# Designing a minibinder against a Vibrio glycosyltransferase

The target was a PssE/Cps14G family polysaccharide biosynthesis glycosyltransferase from Vibrio, or possibly one domain of it. Its binding site combined a patch of helices and loops with the helix at its C-terminal end.

Target sequence: MNIFVTVGTTPFNSLVKFVDGISNQKYDIKMQISNGTYKPENHSFFSFDKDIDKYYHDADVILTHAGAGSIYKLLEMNKKIIVFPNTDRQDLHQFDIARYVYINNYGLLGSLHKSLDLQIIKSYKAIFSQYRKVRFSASDVIEALKNG

Starting binder, 74 residues: FNLSDKELLELIVKFFEKGIKSDEFSEEDKELFREAIEVIKATPDDPEAVRRLKERMKKNMDDYIFQMRAFIEN

Binder helices 1 to 3 gathered around the target's hydrophobic F136, V141, I142 and L145, while helix 4 reached across to target Y72, I97 and Y100. All structures and binding outcomes here were predicted by computation, not measured. Each step made substitutions in the parent sequence, meaning the best design up to that point.

Step 1. M57F+A70D+E73K changed helices 3 and 4. Binder M57 had rested on target F136 and A70 on target A68 and Y72, while E73 hydrogen-bonded to the target backbone at A68 and G69. With these substitutions in place, the binder was predicted to fall far short of the parent sequence, which was kept. No reliable binding arrangement emerged. Crowding a charge into position 70 or losing the glutamate's bonds could each have contributed.

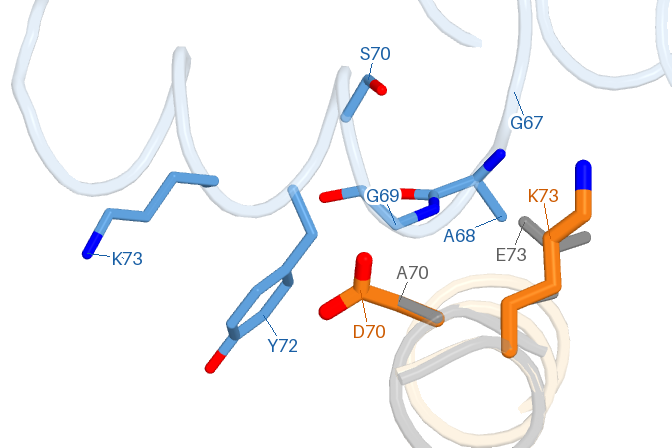
A70D+E73K laid onto the parent's pose near target A68, G69 and Y72, with old side chains gray, new ones orange and target residues blue. Here and below, any dashes link polar atoms that lie close in one sampled model; the discussion ignores those that don't recur across predictions.

Step 2. R52H+R69D replaced two arginines: R52 in helix 3 had hydrogen-bonded to the backbone of target A144, and R69 in helix 4 had touched target H93. The variant showed essentially unchanged predicted binding and was set aside. Binder H52 met target G148, and D69 touched target A68 and hydrogen-bonded to H93. That new bond may have offset those lost, including one from binder N60 to target R132.

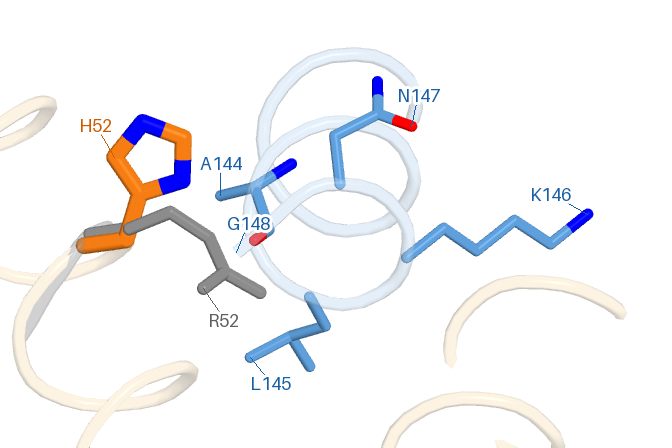
R52H beside the target stretch from A144 to G148.

Step 3. F66N+E73R altered helix 4, where F66 had nestled among target A68, I71, Y72, L75, I97, Y100 and Y131, and E73 had bonded to the target backbone. The pair appeared to leave predicted affinity far lower, and was dropped. The binder could not be placed with confidence. A small, polar asparagine would probably fill that hydrophobic pocket poorly, and arginine cannot accept hydrogen bonds as glutamate does.

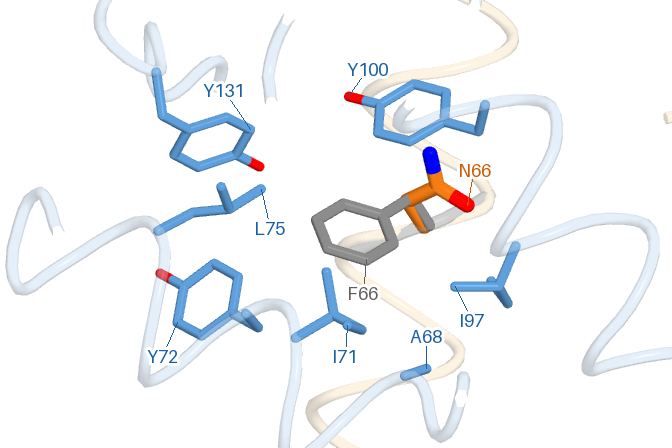
F66N laid onto the parent's pose among target I71, Y72, L75, I97, Y100 and Y131.

Step 4. I40L+Y64G changed a helix 2 contact with target V141 and L145, and a helix 4 contact with target V134, R135 and F136. The short version: predicted binding was worse, so the parent sequence stayed. Binder L40 kept both partners, but G64 only grazed target V134, and several contacts elsewhere disappeared. Glycine removes packing surface and tends to destabilize helices, making it a plausible cause, though it was not tested alone.

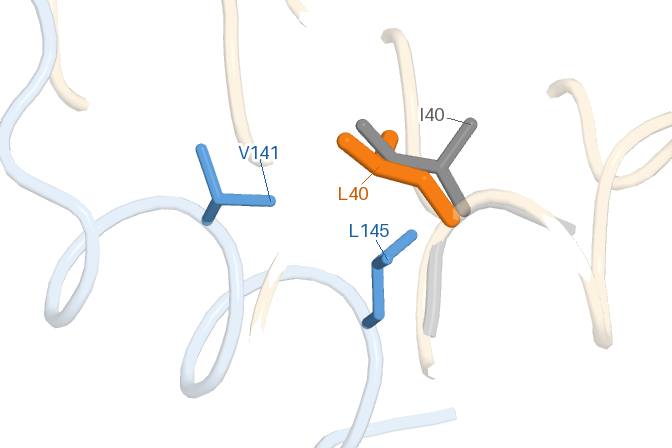
I40L next to target V141 and L145.

Step 5. Y64W+Q67N revisited that tyrosine along with its helix 4 neighbor Q67, which had touched target Y72 and V134 and hydrogen-bonded to Y131. Predicted affinity came out roughly at parity, and neither substitution was kept. Binder W64 retained only target F136, while N67 bonded to the backbone of target V134. A large ring and a replacement hydrogen bond may have made up for the lost contacts.

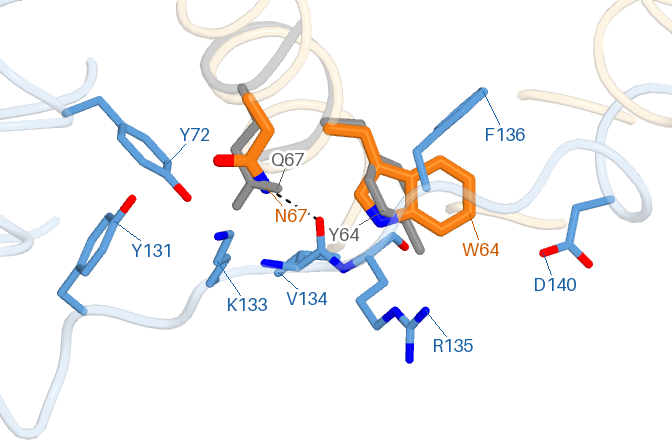
Y64W+Q67N with target Y72, Y131, V134 and F136.

Step 6. I40L+R52L+D62K spanned helices 2 to 4. Binder I40 had touched target V141 and L145, R52 had bonded to target A144, and D62 had leaned on target Y100. What happened to predicted binding was that it went down, and the variant was discarded. There was no dependable model of the complex to explain why, although leucine's side chain could not have made the arginine's hydrogen bond.

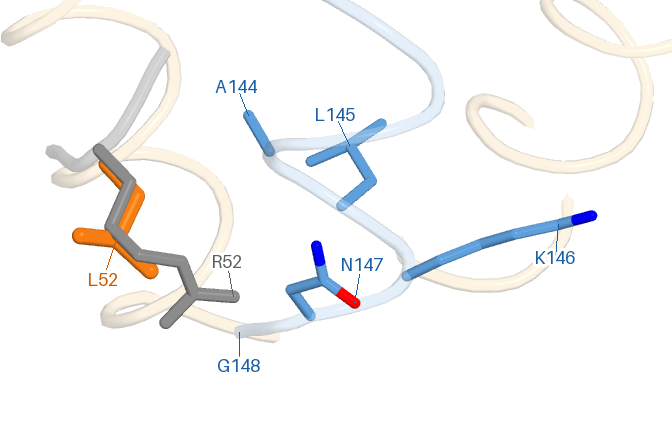
R52L near target A144, L145 and G148.

Step 7. L53I+N60Y involved helix 3 and the following loop. Binder L53 had sat against target V141, A144 and L145, while N60 touched target V134 and hydrogen-bonded to R132. With both substitutions in place, the binder was predicted to roughly match the parent sequence, which was retained. I53 lost target V141, and Y60 kept only target V134. Binder D63 lost its salt bridge to target R132, but binder R69 gained one to target D96, perhaps compensating.

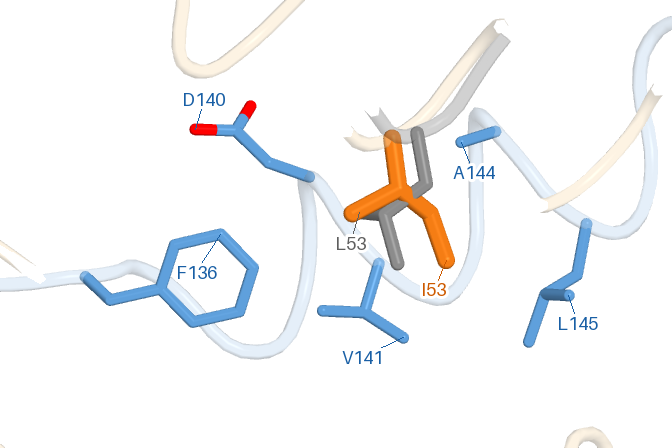
L53I with target V141, A144 and L145.

Step 8. E35K+M68L+A70D reversed a helix 2 charge that had paired with target K146. In helix 4, it changed M68, which touched target F136, and A70, which touched target A68 and Y72. The variant showed far poorer predicted binding and was rejected. No trustworthy pose was found. Lysine might have been repelled by target K146, and A70D had now featured in two large losses, suggesting that aspartate fitted badly there.

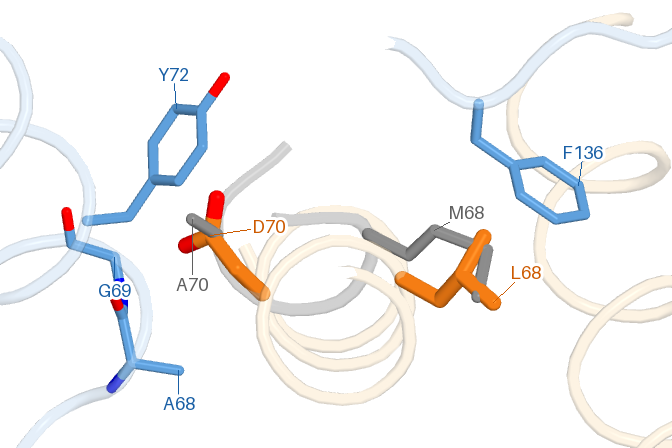
M68L+A70D near target A68, G69, Y72 and F136.

Step 9. Y64V+Q67L+A70S reworked the face of helix 4 that had met target A68, Y72, Y131 and V134 through F136. It seemed to leave predicted affinity about where it was, and was not adopted. The binder shifted, however: V64 touched target F136, L67 met target I71 and Y72, and S70 reached target I97. Binder F1 lost its contacts while binder F15, D23 and E24 gained new ones, apparently trading one interface for a comparable one.

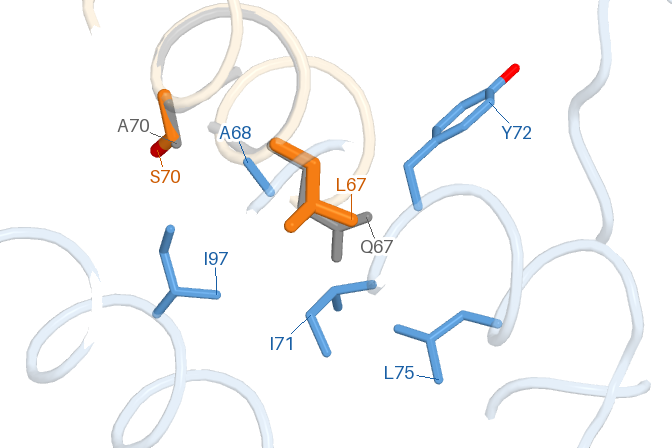
Q67L+A70S near target I71, Y72 and I97, with the old binder laid onto the new pose.

Step 10. D63W+R69Y+A70N also lay in helix 4. Binder D63 had hydrogen-bonded to target Y100 and formed a salt bridge with R132; R69 had touched target H93, and A70 target A68 and Y72. In short, predicted binding was much worse, and the parent sequence stood. The complex could not be modeled convincingly. Losing the aspartate's polar bonds or overfilling position 70 were both reasonable explanations.

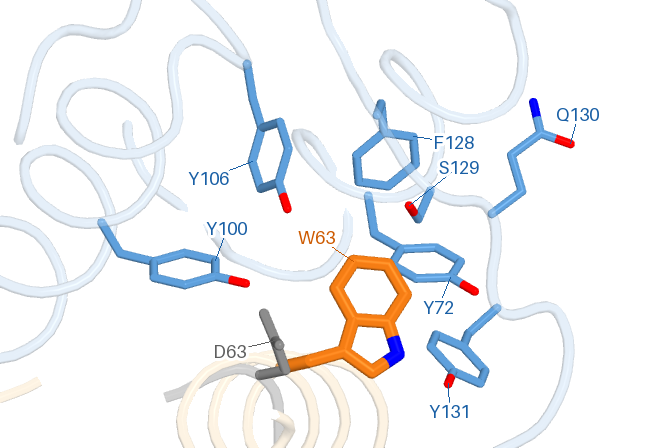
D63W near target Y72, Y100, Y106 and Y131.

Step 11. F1K+Q67I+E73V replaced the binder's N-terminal ring, which had lain on target D96, I97 and Y100, and two helix 4 residues that hydrogen-bonded to target Y131, A68 and G69. The result was a loss in predicted affinity, and nothing was carried forward. The binder's placement was uncertain, but giving up aromatic packing and polar bonds together could account for the decline.

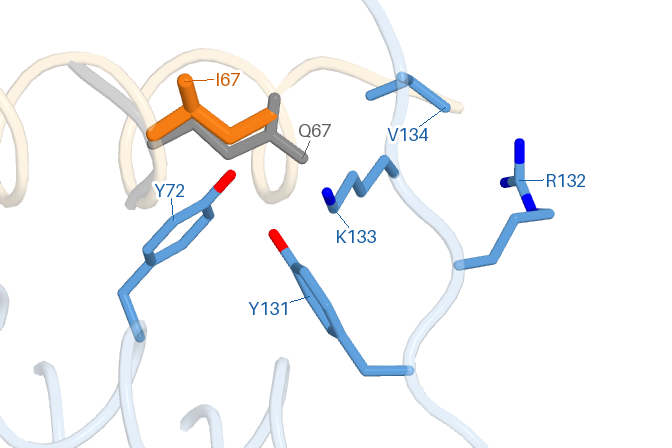
Q67I laid onto the parent's pose near target Y72, Y131 and V134.

Step 12. F16Y+R69Y introduced two tyrosines. F16 in helix 1 had touched target F136, A138 and V141, and R69 in helix 4 had touched target H93. Predicted binding went up, and this variant became the parent sequence. Binder Y16 kept target A138 and V141, Y69 lay against target H93, and binder E73 gained a hydrogen bond to that histidine, although a few contacts elsewhere were lost. Ring-to-ring packing at H93 may have helped. If so, the other substitutions in step 10 had masked the benefit.

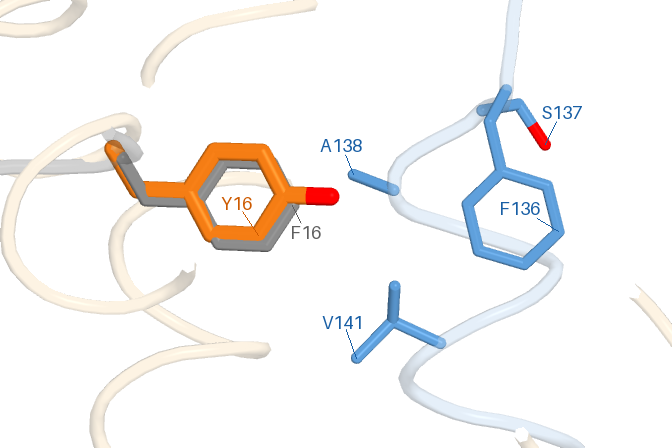
F16Y beside target F136, A138 and V141.

Step 13. Y16F+E35G+A36M restored the helix 1 phenylalanine near target A138 and V141 and changed two helix 2 residues touching target I142, of which E35 also paired with target K146. With these in place, the binder was predicted to underperform the parent sequence and was dropped. F16 touched only target V141, G35 made no lasting contact, and M36 reached target I142, L145 and K146, the last two at binder V39's expense. The missing salt bridge, a flexible glycine or crowding may have been responsible.

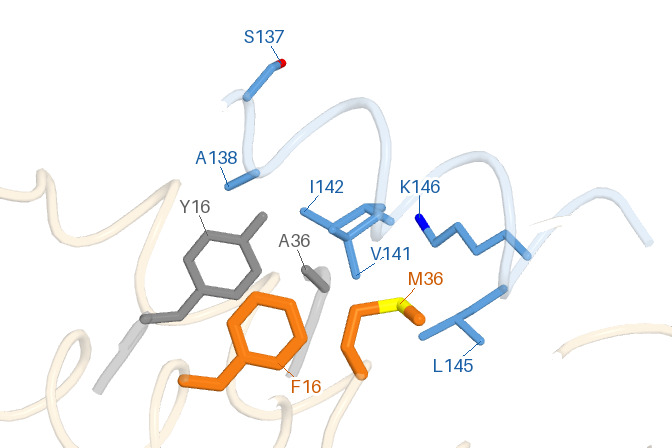
Y16F+A36M with target V141, I142, L145 and K146.

Step 14. R52I+Y69S removed the helix 3 arginine, by then bonded to the backbone of target A144 and L145, and the helix 4 ring on target H93. The variant showed poorer predicted binding and was not kept. Binder I52 touched target A144 and G148 without hydrogen bonds, S69 merely brushed target A68 and H93, and E73 lost its bond to target H93. Either substitution could have loosened its end of the interface.

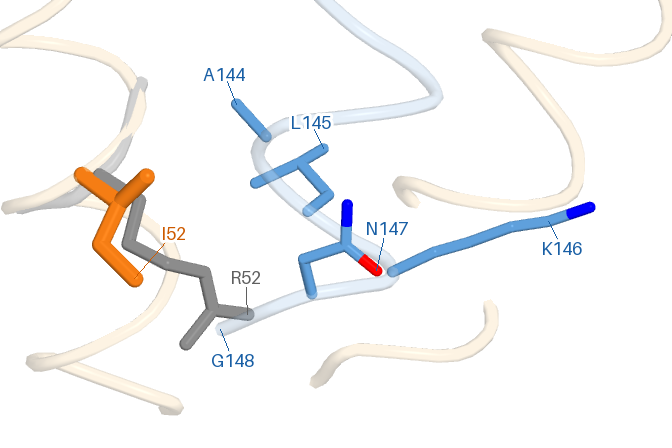
R52I alongside target A144, L145, N147 and G148.

Step 15. F1W+Y16F+M68F changed the N-terminal residue on target D96, I97 and Y100, the helix 1 tyrosine on target A138 and V141, and a helix 4 methionine that no longer made a stable contact. The trio appeared to leave predicted affinity far higher, and the variant became the parent sequence. W1 covered the same partners with a larger ring. Binder F16 and F68 both met target F136, as did binder I12 and F15, while L53 and R56 let go of it. A hydrophobic cluster around that target ring plausibly helped, though no single substitution could be credited.

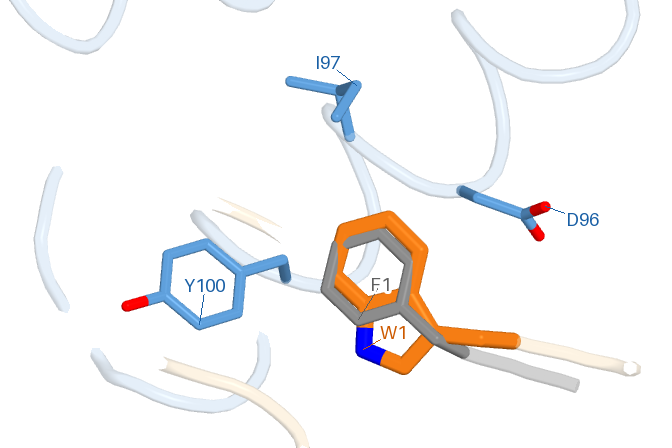
F1W against target D96, I97 and Y100.

Step 16. V13A+P44K changed a helix 1 residue and one in the loop after helix 2, neither in regular contact with the target. The short version: predicted binding was better, and both were carried forward. The new residues made no steady contact either, and binder A36 lost target V141. The contacts did not explain this gain.

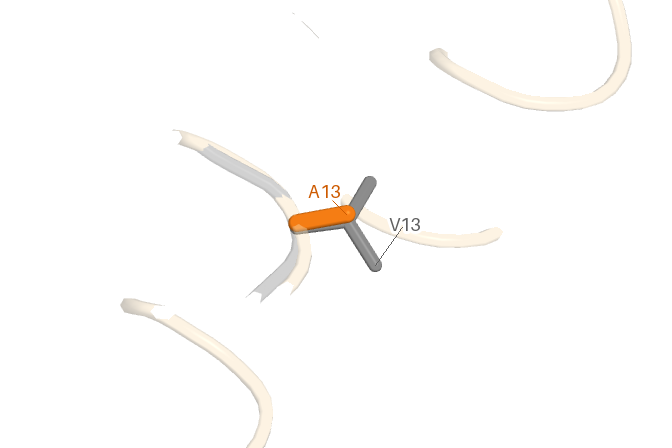
V13A, with no target residue close enough to be drawn.

Step 17. F66W+F68L exchanged two helix 4 rings, F66 in the pocket by target Y72 and Y100, and F68 on target F136. The variant gave a large loss in predicted affinity and was discarded. Binder W66 hydrogen-bonded to target Y131 but lost L75, L68 still touched target F136, and binder Y64 lost a bond to the backbone of target R135. Tryptophan may have been too bulky for the pocket, and leucine may have covered F136 less well.

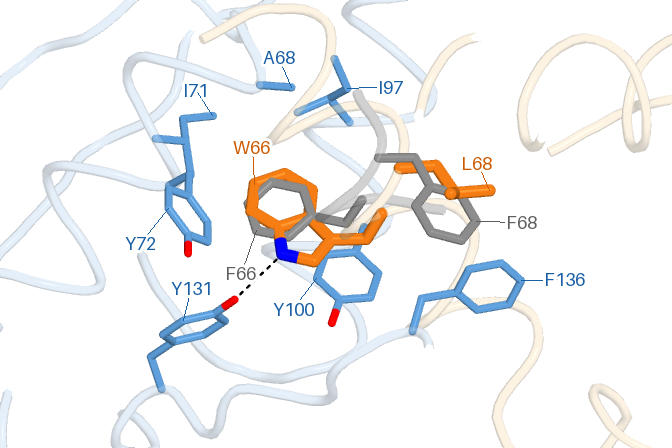
F66W+F68L among target I71, Y72, I97, Y100, Y131 and F136.

The best design overall came from step 16. It carried F1W+V13A+P44K+M68F+R69Y, had a confidently modeled interface, and was predicted to bind far better than the starting binder.

Final sequence: WNLSDKELLELIAKFFEKGIKSDEFSEEDKELFREAIEVIKATKDDPEAVRRLKERMKKNMDDYIFQFYAFIEN

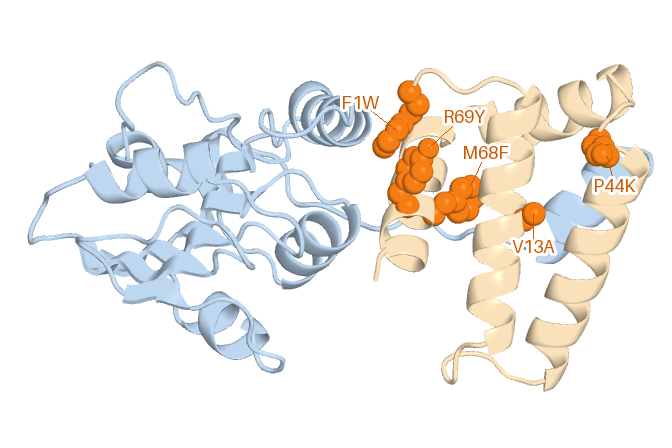
The whole final complex, with the target pale blue, the binder pale orange and side chains that differ from the start as orange spheres.

For this target, the predictions favored aromatic side chains at four places: binder F66 in the hydrophobic pocket, F16 and F68 around target F136, W1 over target I97 and Y100, and Y69 against target H93. Polar contacts framed them, with binder E35 paired to target K146, R56 to target D140 and E143, D63 bonded to target Y100, and R52 and E73 holding the target backbone. Binder position 70 appeared to need a small side chain, while positions 64 and 67 tolerated some variety.

The predictions disfavored variants with asparagine or tryptophan at binder position 66, aspartate or asparagine at 70, glycine at 64, leucine or isoleucine at 52, or leucine at 68, as well as every variant that replaced E35 or E73. Because substitutions always came in groups, these preferences remained inferences. Together they pointed toward preserving the pocket phenylalanine and the polar rim while building aromatic contact around them.